# Substitutions in a minibinder against a DUF5076 protein

The target is a DUF5076 domain-containing protein from Sphingomonadales.

Target sequence: MSTPAHPGEISLEDGDVLIADAAEVARIWITNNGGASVWIAAHLLEDPTVFGYLMADTIRHAARAYAGTWAIGEDAALQAIVDGLGRQLREQFGAIETIQEGKLN

Starting binder: MRSIIYYKTKKEENGKIYIEIIATEKTDKNGRRFIAYILIKIEINKENGILRLQIRIFVKFLN

Co-folded model of the target and the binder:
């Protein structure tokens, strides 16, 4: 059973056969004027460490996309993404810094 | 571990669309091999500054 198409959904033209037997495990839509929508099918990818690996892959290739879109260095884009990720996670888990006395760098 | 990248870039009148499709092989904690397809789309309308980012991830287990 297919899910309804999301506006702006990526067309896979040459890639449609690649995903024919694949299950969708994540959908993320973000805009700078309307917020974000995140859907994750955790029951289809049981190992959260693997999800972390896939996020790292996504971040690396997003850096390439930003570099191509804004004509900036890919390394600079990657560093910015990693810095933003780290800052947001640190703010969301602020108690972690309190627990880890003496490990601030 | 091998990655195959399929992508294309379009330039629209009012902006730019970047699309990247990545196929990468991973192994889960149980030793099962699978292919992950990571689809990334960035759409930027330069006249109004609206940015849309879309990511979709699919998995296909290998037997």
């Amino acid at each position: 059973m297919s899910t309804p198409a999301h506006p702006g959904e990526i067309s896979l033209e040459d890639g449609d056969v690649l995903i024919a037997d694949a299950a969708e495990v994540a959908r993320i839509w973000i805009t700078n004027n309307g917020g974000a929508s995140v859907w994750i099918a955790a029951h289809l990818l049981e190992d959260p460490t693997v999800f972390g690996y896939l996020m790292a892959d996504t971040i690396r290739h997003a850096a390439r996309a930003y570099a191509g879109t804004w004509a900036i260095g890919e390394d600079a884009a990657l560093q910015a993404i990693v810095d933003g990720l780290g800052r947001q996670l640190r703010e969301q888990f602020g108690a972690i810094e309190t627990i880890q006395e003496g490990k601030l760098n | 571990m091998r990655s195959i990248i399929y992508y294309k870039t379009k330039k629209e009148e009012n902006g730019k669309i970047y699309i990247e499709i990545i196929a990468t092989e991973k192994t889960d904690k149980n030793g099962r091999r699978f292919i992950a397809y990571i689809l990334i789309k960035i759409e930027i309308n330069k006249e109004n500054g609206i940015l849309r980012l879309q990511i979709r991830i699919f998995v296909k287990f290998l037997n």

All structures and effects on binding described here are computed predictions, not laboratory measurements.

## 1. Thr24Ile/Lys26Tyr/Asp28Leu/Ile44Lys

There is reason to expect that Thr24Ile/Lys26Tyr/Asp28Leu/Ile44Lys makes binding stronger than in the starting design. On the binder's second strand, Ile24 settles against target Asp57, and Tyr26 replaces a salt bridge to that aspartate with a hydrogen bond while still touching target Leu54. Leu28 covers target Val50 and Tyr53, plausibly suiting this nonpolar patch better than aspartate. On the third strand, Lys44 adds a hydrogen bond to the backbone of target Thr69. The substitutions share the credit, and this mutant becomes the incumbent.

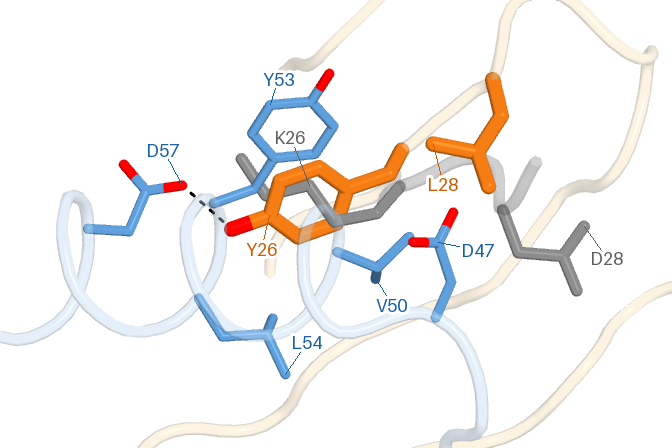
Lys26Tyr and Asp28Leu near target Val50, Tyr53, Leu54 and Asp57, with old side chains gray, new ones orange and target residues blue. Each close-up shows one of several predicted models, with close polar atoms joined by dashes; the discussion ignores those that don't recur across predictions.

## 2. Lys8Leu/Lys10Asn/Arg52Ile/Ile55Asn

Predicted binding verdict for Lys8Leu/Lys10Asn/Arg52Ile/Ile55Asn: greatly worsened. Binder positions 8, 10 and 52 make little contact before or after. Position 55, on the fourth strand, keeps its backbone pairing with target Ile28, but asparagine loses isoleucine's contact with target Thr58. Placing a polar amide in this largely nonpolar site is the likeliest cost. The incumbent stays.

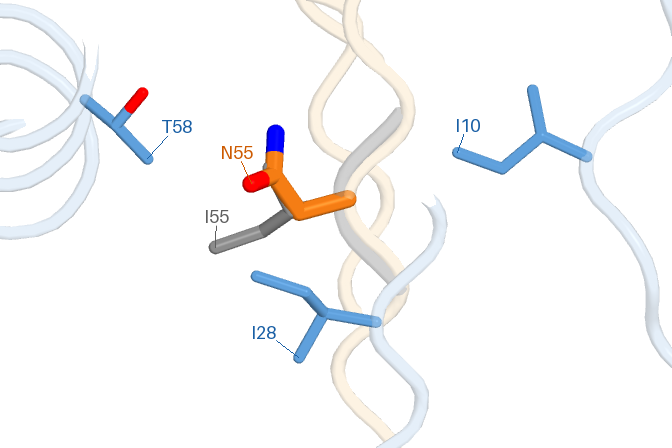
Ile55Asn with target Ile10, Ile28 and Thr58.

## 3. Tyr18Ser/Tyr26Glu/Phe34Leu/Leu51Met

Seemingly, the Tyr18Ser/Tyr26Glu/Phe34Leu/Leu51Met mutant has a lower predicted affinity than the incumbent, which remains. Binder Ser18 gives up the ring that lay over target Ala65 and Gly68, and Leu34 only grazes target Val50. Glu26 loses tyrosine's contacts and brings a negative charge near target Asp57. Met51, like leucine, hardly engages. Lost aromatic packing and charge repulsion probably both contribute.

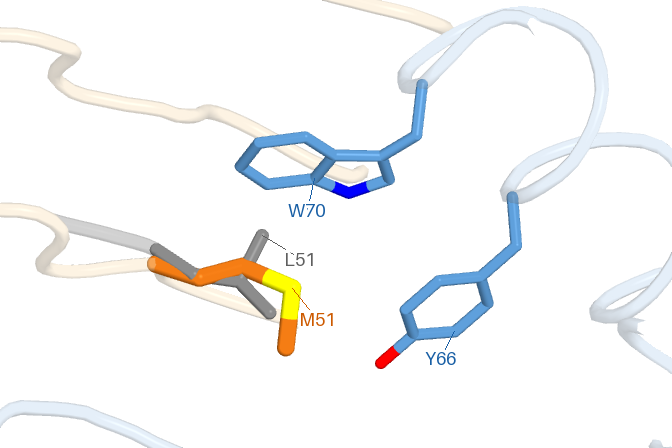
Leu51Met with target Tyr66 and Trp70.

## 4. Tyr37His/Leu53Phe/Gln54Glu/Arg56Ile

For Tyr37His/Leu53Phe/Gln54Glu/Arg56Ile, the model expects binding to fall sharply. Binder His37 loses touch with target Ile19 and Ala22, and Ile56 forfeits the salt bridge to target Glu24. However, Glu54 gains one with target Arg27, and Phe53 reaches target Tyr66. With gains beside losses, the contacts do not account for so large a drop. Nothing is carried forward.

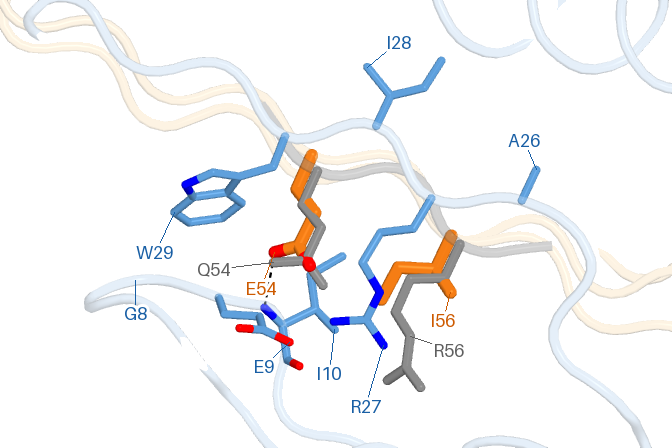
Gln54Glu and Arg56Ile with target Glu9, Ile10, Arg27 and Trp29.

## 5. Arg2Lys/Leu51Asp/Gln54Tyr/Ile57Lys

Evaluated Arg2Lys/Leu51Asp/Gln54Tyr/Ile57Lys: this binder is predicted to bind far more weakly than the incumbent, and is dropped. The model cannot place it reliably, so only the old contacts are informative. Binder Ile57 pairs its backbone with target Val25 and Ala26 and rests against both. A charged lysine in that hydrophobic site is the main suspect, though the other substitutions cannot be cleared.

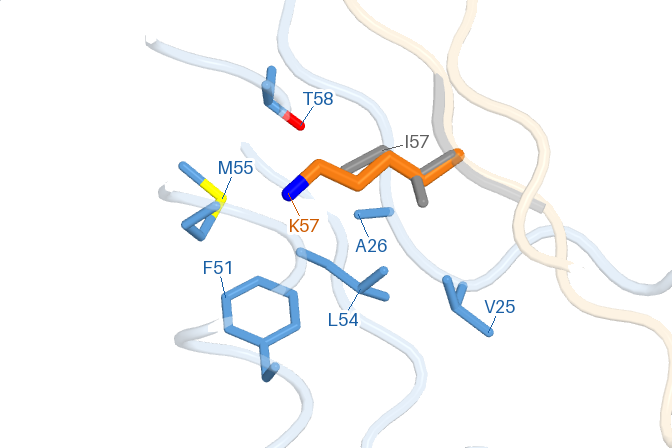
Ile57Lys with target Val25, Ala26, Phe51, Leu54 and Met55.

## 6. Lys8Ala/Ile24Phe/Ile40Arg/Gln54Ser

There is reason to expect that Lys8Ala/Ile24Phe/Ile40Arg/Gln54Ser makes binding much weaker. Again, no trustworthy complex emerges. In the incumbent, binder Ile40 sits against His61 and Ala62 of the target helix, where a long, charged arginine may not fit. Ser54 also shortens a side chain that leaned on target Trp29, and Phe24 adds bulk beside target Asp57. The incumbent stands.

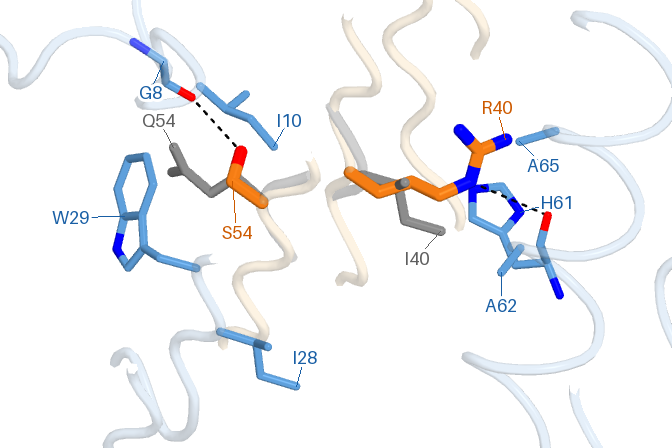
Ile40Arg and Gln54Ser with target Trp29, His61, Ala62 and Ala65.

## 7. Tyr6Leu/Ile22Ala/Arg32Lys/Ile42Met

Predicted binding verdict for Tyr6Leu/Ile22Ala/Arg32Lys/Ile42Met: improved. Binder Met42 touches target Ala65, Tyr66 and Thr69 just as isoleucine did, and Ala22 still meets target His61. Leu6 sheds tyrosine's contacts with target Ile10, Leu12 and Leu18, while position 32 stays off the interface. Flexible methionine and small alanine may fit the helix more comfortably, but the contacts offer no clear explanation. This mutant is the new incumbent.

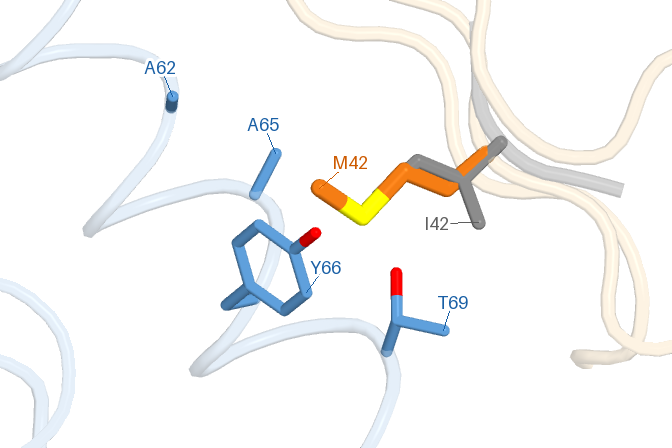
Ile42Met with target Ala62, Ala65, Tyr66 and Thr69.

## 8. Arg2Gln/Tyr7Thr/Ile21Gln/Phe58His

Seemingly, Arg2Gln/Tyr7Thr/Ile21Gln/Phe58His leaves predicted affinity below the incumbent's. Binder Gln2 loses the salt bridge to target Asp57, and Thr7 only brushes target His61 and Arg64. Gln21 trades contact with target Val17 for a hydrogen bond to the target's Asp16 backbone. His58 no longer reaches target Leu12, and its polar ring may suit that nonpolar surface less than phenylalanine. None is kept.

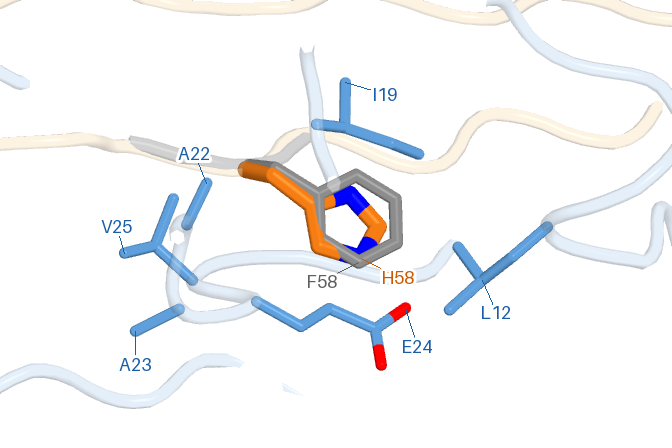
Phe58His with target Leu12, Ile19, Ala23 and Glu24.

## 9. Arg2Leu/Tyr7Phe/Leu39Glu/Phe61Leu

For Arg2Leu/Tyr7Phe/Leu39Glu/Phe61Leu, the model expects binding to fall. Binder Leu2, Glu39 and Leu61 all lack stable contact, and Phe7 lies against target Ile10 instead of His61 and Arg64. Glu39 puts a charge where leucine met target Ile10, and nearby binder Lys41 also lets go of that residue, suggesting a loosened grip on the target's N-terminal loop. The incumbent is unchanged.

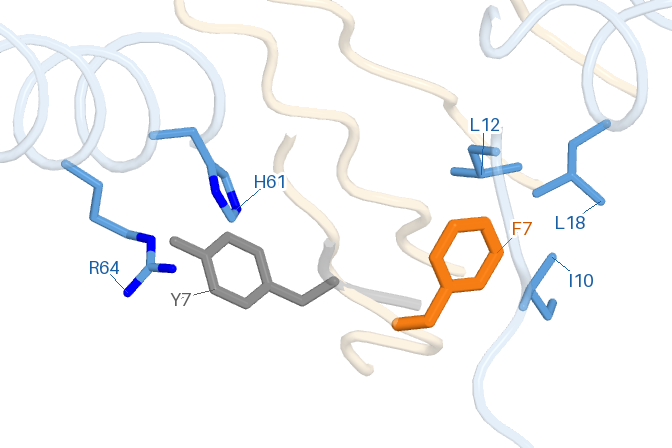
Tyr7Phe with target Ile10, His61 and Arg64.

## 10. Arg2Tyr/Lys10Arg/Phe34Leu/Lys46Tyr

Evaluated Arg2Tyr/Lys10Arg/Phe34Leu/Lys46Tyr: this binder is expected to bind more weakly than the incumbent, and is set aside. Binder positions 10 and 46 remain peripheral, and Tyr2 loses arginine's hold on target Asp57. As in mutant 3, Leu34 falls short of target Val50. The repetition suggests that phenylalanine's reach is useful, although neither mutant isolates it.

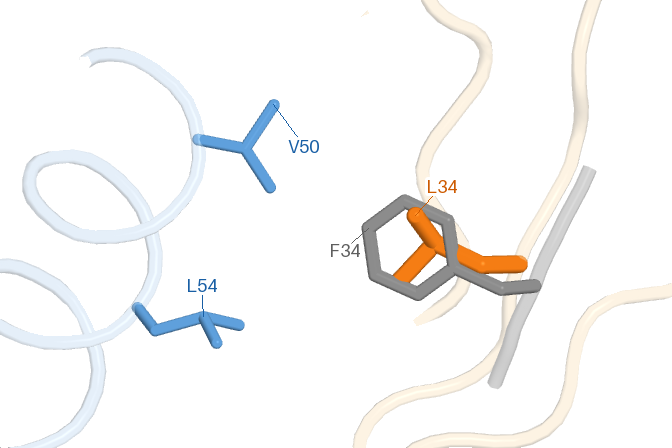
Phe34Leu with target Val50 and Leu54.

## 11. Leu53Tyr/Phe61Ser

There is reason to expect that Leu53Tyr/Phe61Ser makes binding weaker. Ser61 removes only a faint contact with target Leu44 and Leu45. Tyr53 stays paired with target Ile30 and extends to target Tyr66, while binder Met42 slips off target Thr69. Phe53 made the same added contact in mutant 4, which also fared badly, so a ring may crowd this site. The incumbent remains.

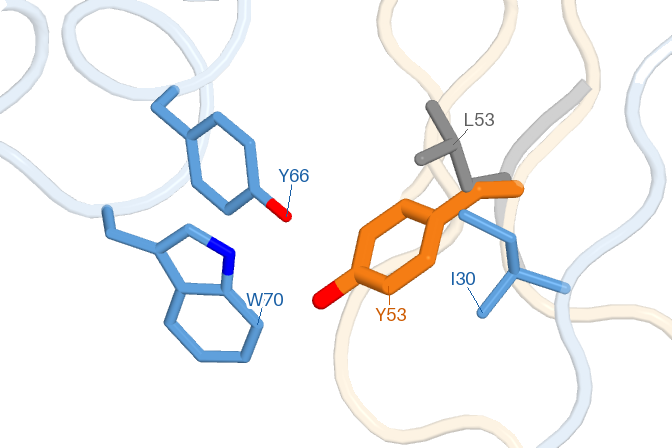
Leu53Tyr with target Ile30, Tyr66 and Trp70.

## 12. Tyr18Phe/Ile55Leu/Phe58Leu/Lys60Arg

Predicted binding verdict for Tyr18Phe/Ile55Leu/Phe58Leu/Lys60Arg: worsened. Binder Phe18, Leu55 and Arg60 keep their predecessors' partners, while Leu58 exchanges target Ile19 for Ala22. Such small shifts explain little. The smaller side chain at 58 may cover less surface, or leucine at 55 may support the strand less well than β-branched isoleucine. The mutant is discarded.

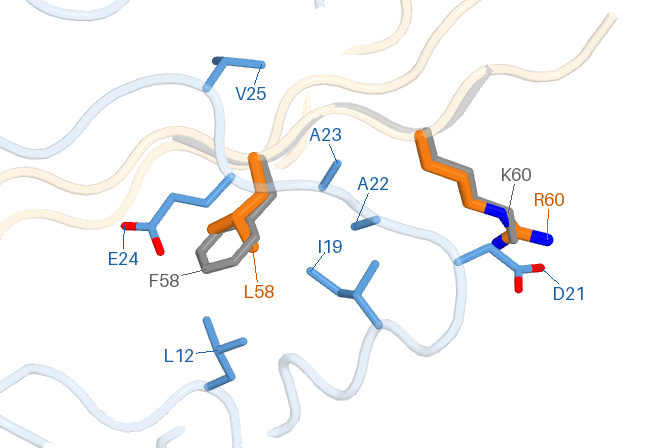
Phe58Leu and Lys60Arg with target Leu12, Ile19, Asp21 and Ala22.

## 13. Lys8Arg/Met42Pro

Seemingly, the Lys8Arg/Met42Pro mutant has a far lower predicted affinity than the incumbent. Binder Arg8 preserves lysine's salt bridge to target Asp16, so suspicion falls on Pro42. It loses target Tyr66 and, lacking a backbone NH, probably distorts the third strand. Binder Glu20 also loses its hydrogen bond to target His61. Neither substitution is kept.

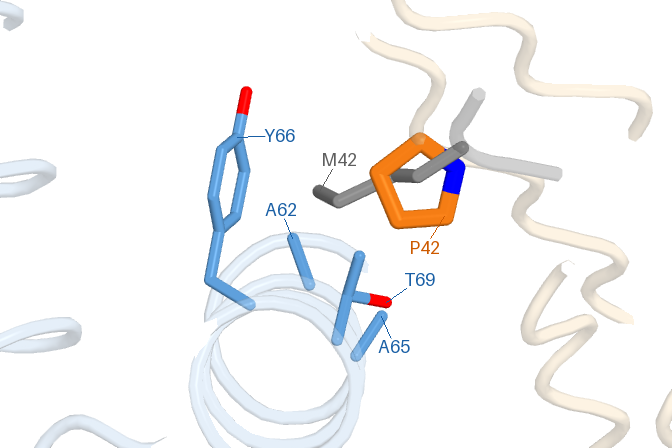
Met42Pro with target Ala65, Tyr66 and Thr69.

## 14. Ile4Lys/Lys8Val

For Ile4Lys/Lys8Val, the model expects binding to rise. Binder position 4 stays off the target, and Val8 abandons the salt bridge to target Asp16 for a glancing approach to target His61 and Arg64. Binder Met1 gains target Tyr53, but Arg2 loses its salt bridge and Tyr7 leaves the helix. These contacts do not explain the gain; valine's preference for strands may help the binder's fold. This mutant becomes the incumbent.

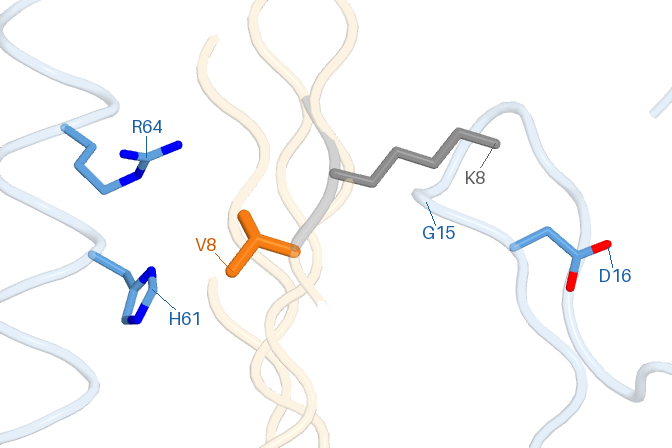
Lys8Val with target Asp16, His61 and Arg64.

## 15. Tyr7Phe/Glu20Met/Tyr37Leu/Lys60Ala

Evaluated Tyr7Phe/Glu20Met/Tyr37Leu/Lys60Ala: this binder is predicted to bind much more weakly than the incumbent. Binder Met20 lies along the helix but cannot reproduce glutamate's hydrogen bond to target His61 or salt bridge to target Arg64, a plausible cause. Ala60 also loses target Asp21, whereas Leu37 retains target Ile19 and position 7 contributes little either way. The incumbent stays.

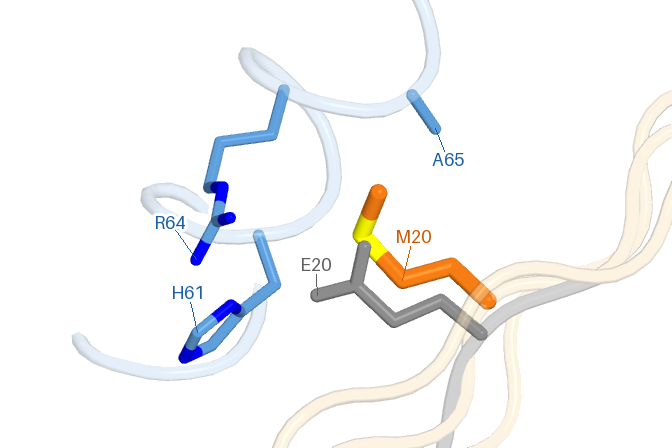
Glu20Met with target His61, Arg64 and Ala65.

## 16. Met1Glu/Ile50Val/Arg52Val/Arg56Tyr

There is reason to expect that Met1Glu/Ile50Val/Arg52Val/Arg56Tyr makes binding neither appreciably stronger nor weaker. Binder Glu1 hydrogen-bonds to target Tyr53, while Val50 and Val52 extend the backbone pairing at target Asn32 and Ile30. Tyr56 gives up the salt bridge to target Glu24, but removes a like charge beside target Arg27 and hydrogen-bonds to target Trp29. Gains and losses may cancel, and the incumbent is retained.

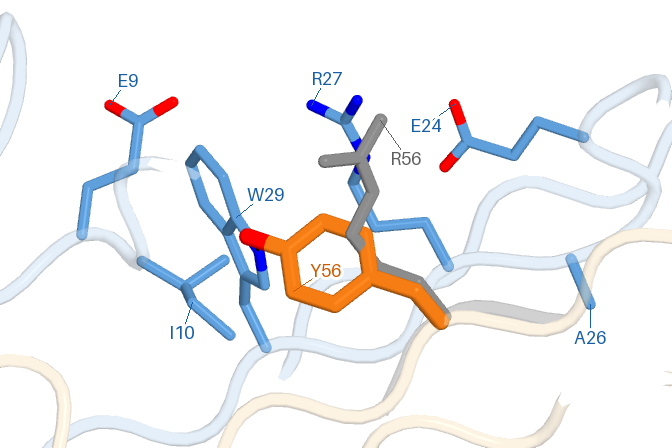
Arg56Tyr with target Ile10, Glu24, Arg27 and Trp29.

## 17. Val8Glu/Ile21Arg/Tyr26Phe/Met42Leu

Predicted binding verdict for Val8Glu/Ile21Arg/Tyr26Phe/Met42Leu: greatly worsened. Binder Glu8 forms salt bridges with target Arg60 and Arg64, as does Arg21 with target Glu13 and Asp16. Meanwhile, position 21 loses target Gly15 and Val17, Phe26 lacks the hydroxyl that bonded to target Asp57, and Leu42 misses target Thr69. Surface ion pairs, which compete with water, apparently cannot offset these losses. The mutant is dropped.

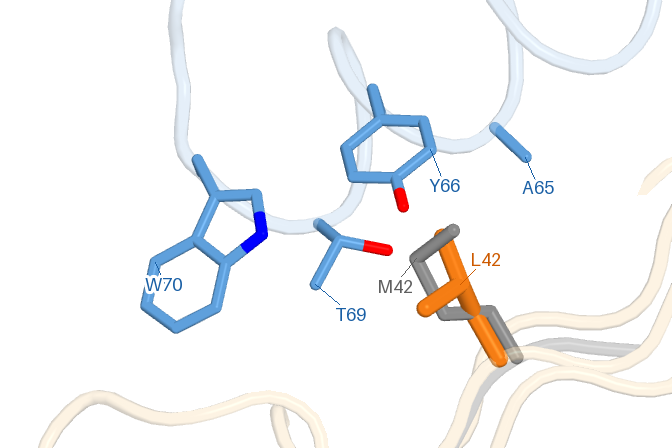
Met42Leu with target Ala65, Tyr66 and Thr69.

## The best design

Mutant 14 is the best overall and is predicted to bind far better than the starting design. It combines Thr24Ile/Lys26Tyr/Asp28Leu/Ile44Lys, Tyr6Leu/Ile22Ala/Arg32Lys/Ile42Met and Ile4Lys/Lys8Val, and its interface is modelled with confidence.

Final binder: MRSKILYVTKKEENGKIYIEIAAIEYTLKNGKRFIAYILIKMEKNKENGILRLQIRIFVKFLN

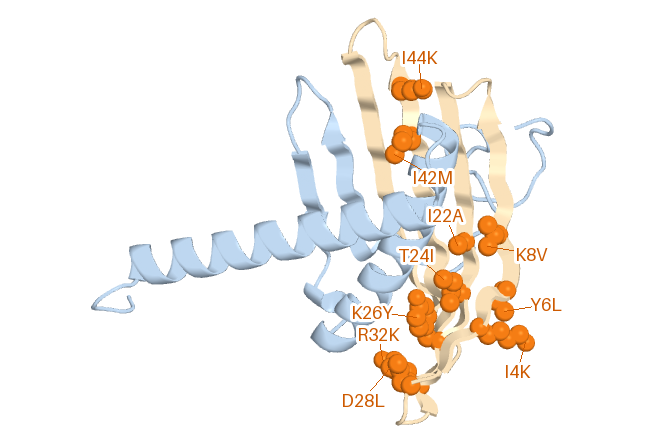
The whole final complex, with the target pale blue, the binder pale orange and side chains that differ from the start as orange spheres.

## What this target wants

Since substitutions always came in groups, preferences at single positions are inferences. The predictions favor a binder strand that pairs with the target's backbone from Ala23 to Ile30, presenting aliphatic side chains at binder Leu53, Ile55, Ile57 and Val59, with Phe58 against target Ile19.

Along the target helix from Val50 to Trp70, they favor nonpolar packing from binder Leu28, Phe34, Ile24, Ile38, Ile40 and Met42, and an aromatic ring at 18. A few polar groups complete this face: binder Glu20 for target His61 and Arg64, binder Tyr26 for target Asp57, and binder Lys44 for the backbone of target Thr69. Binder position 56 appears to accept either arginine or tyrosine.

The predictions disfavor charged or polar residues at binder positions 40, 55 and 57, aromatic rings at 53, proline at 42, an acid at 26 and smaller replacements for Phe34 or Phe58. They also argue against trading close packing for extra salt bridges.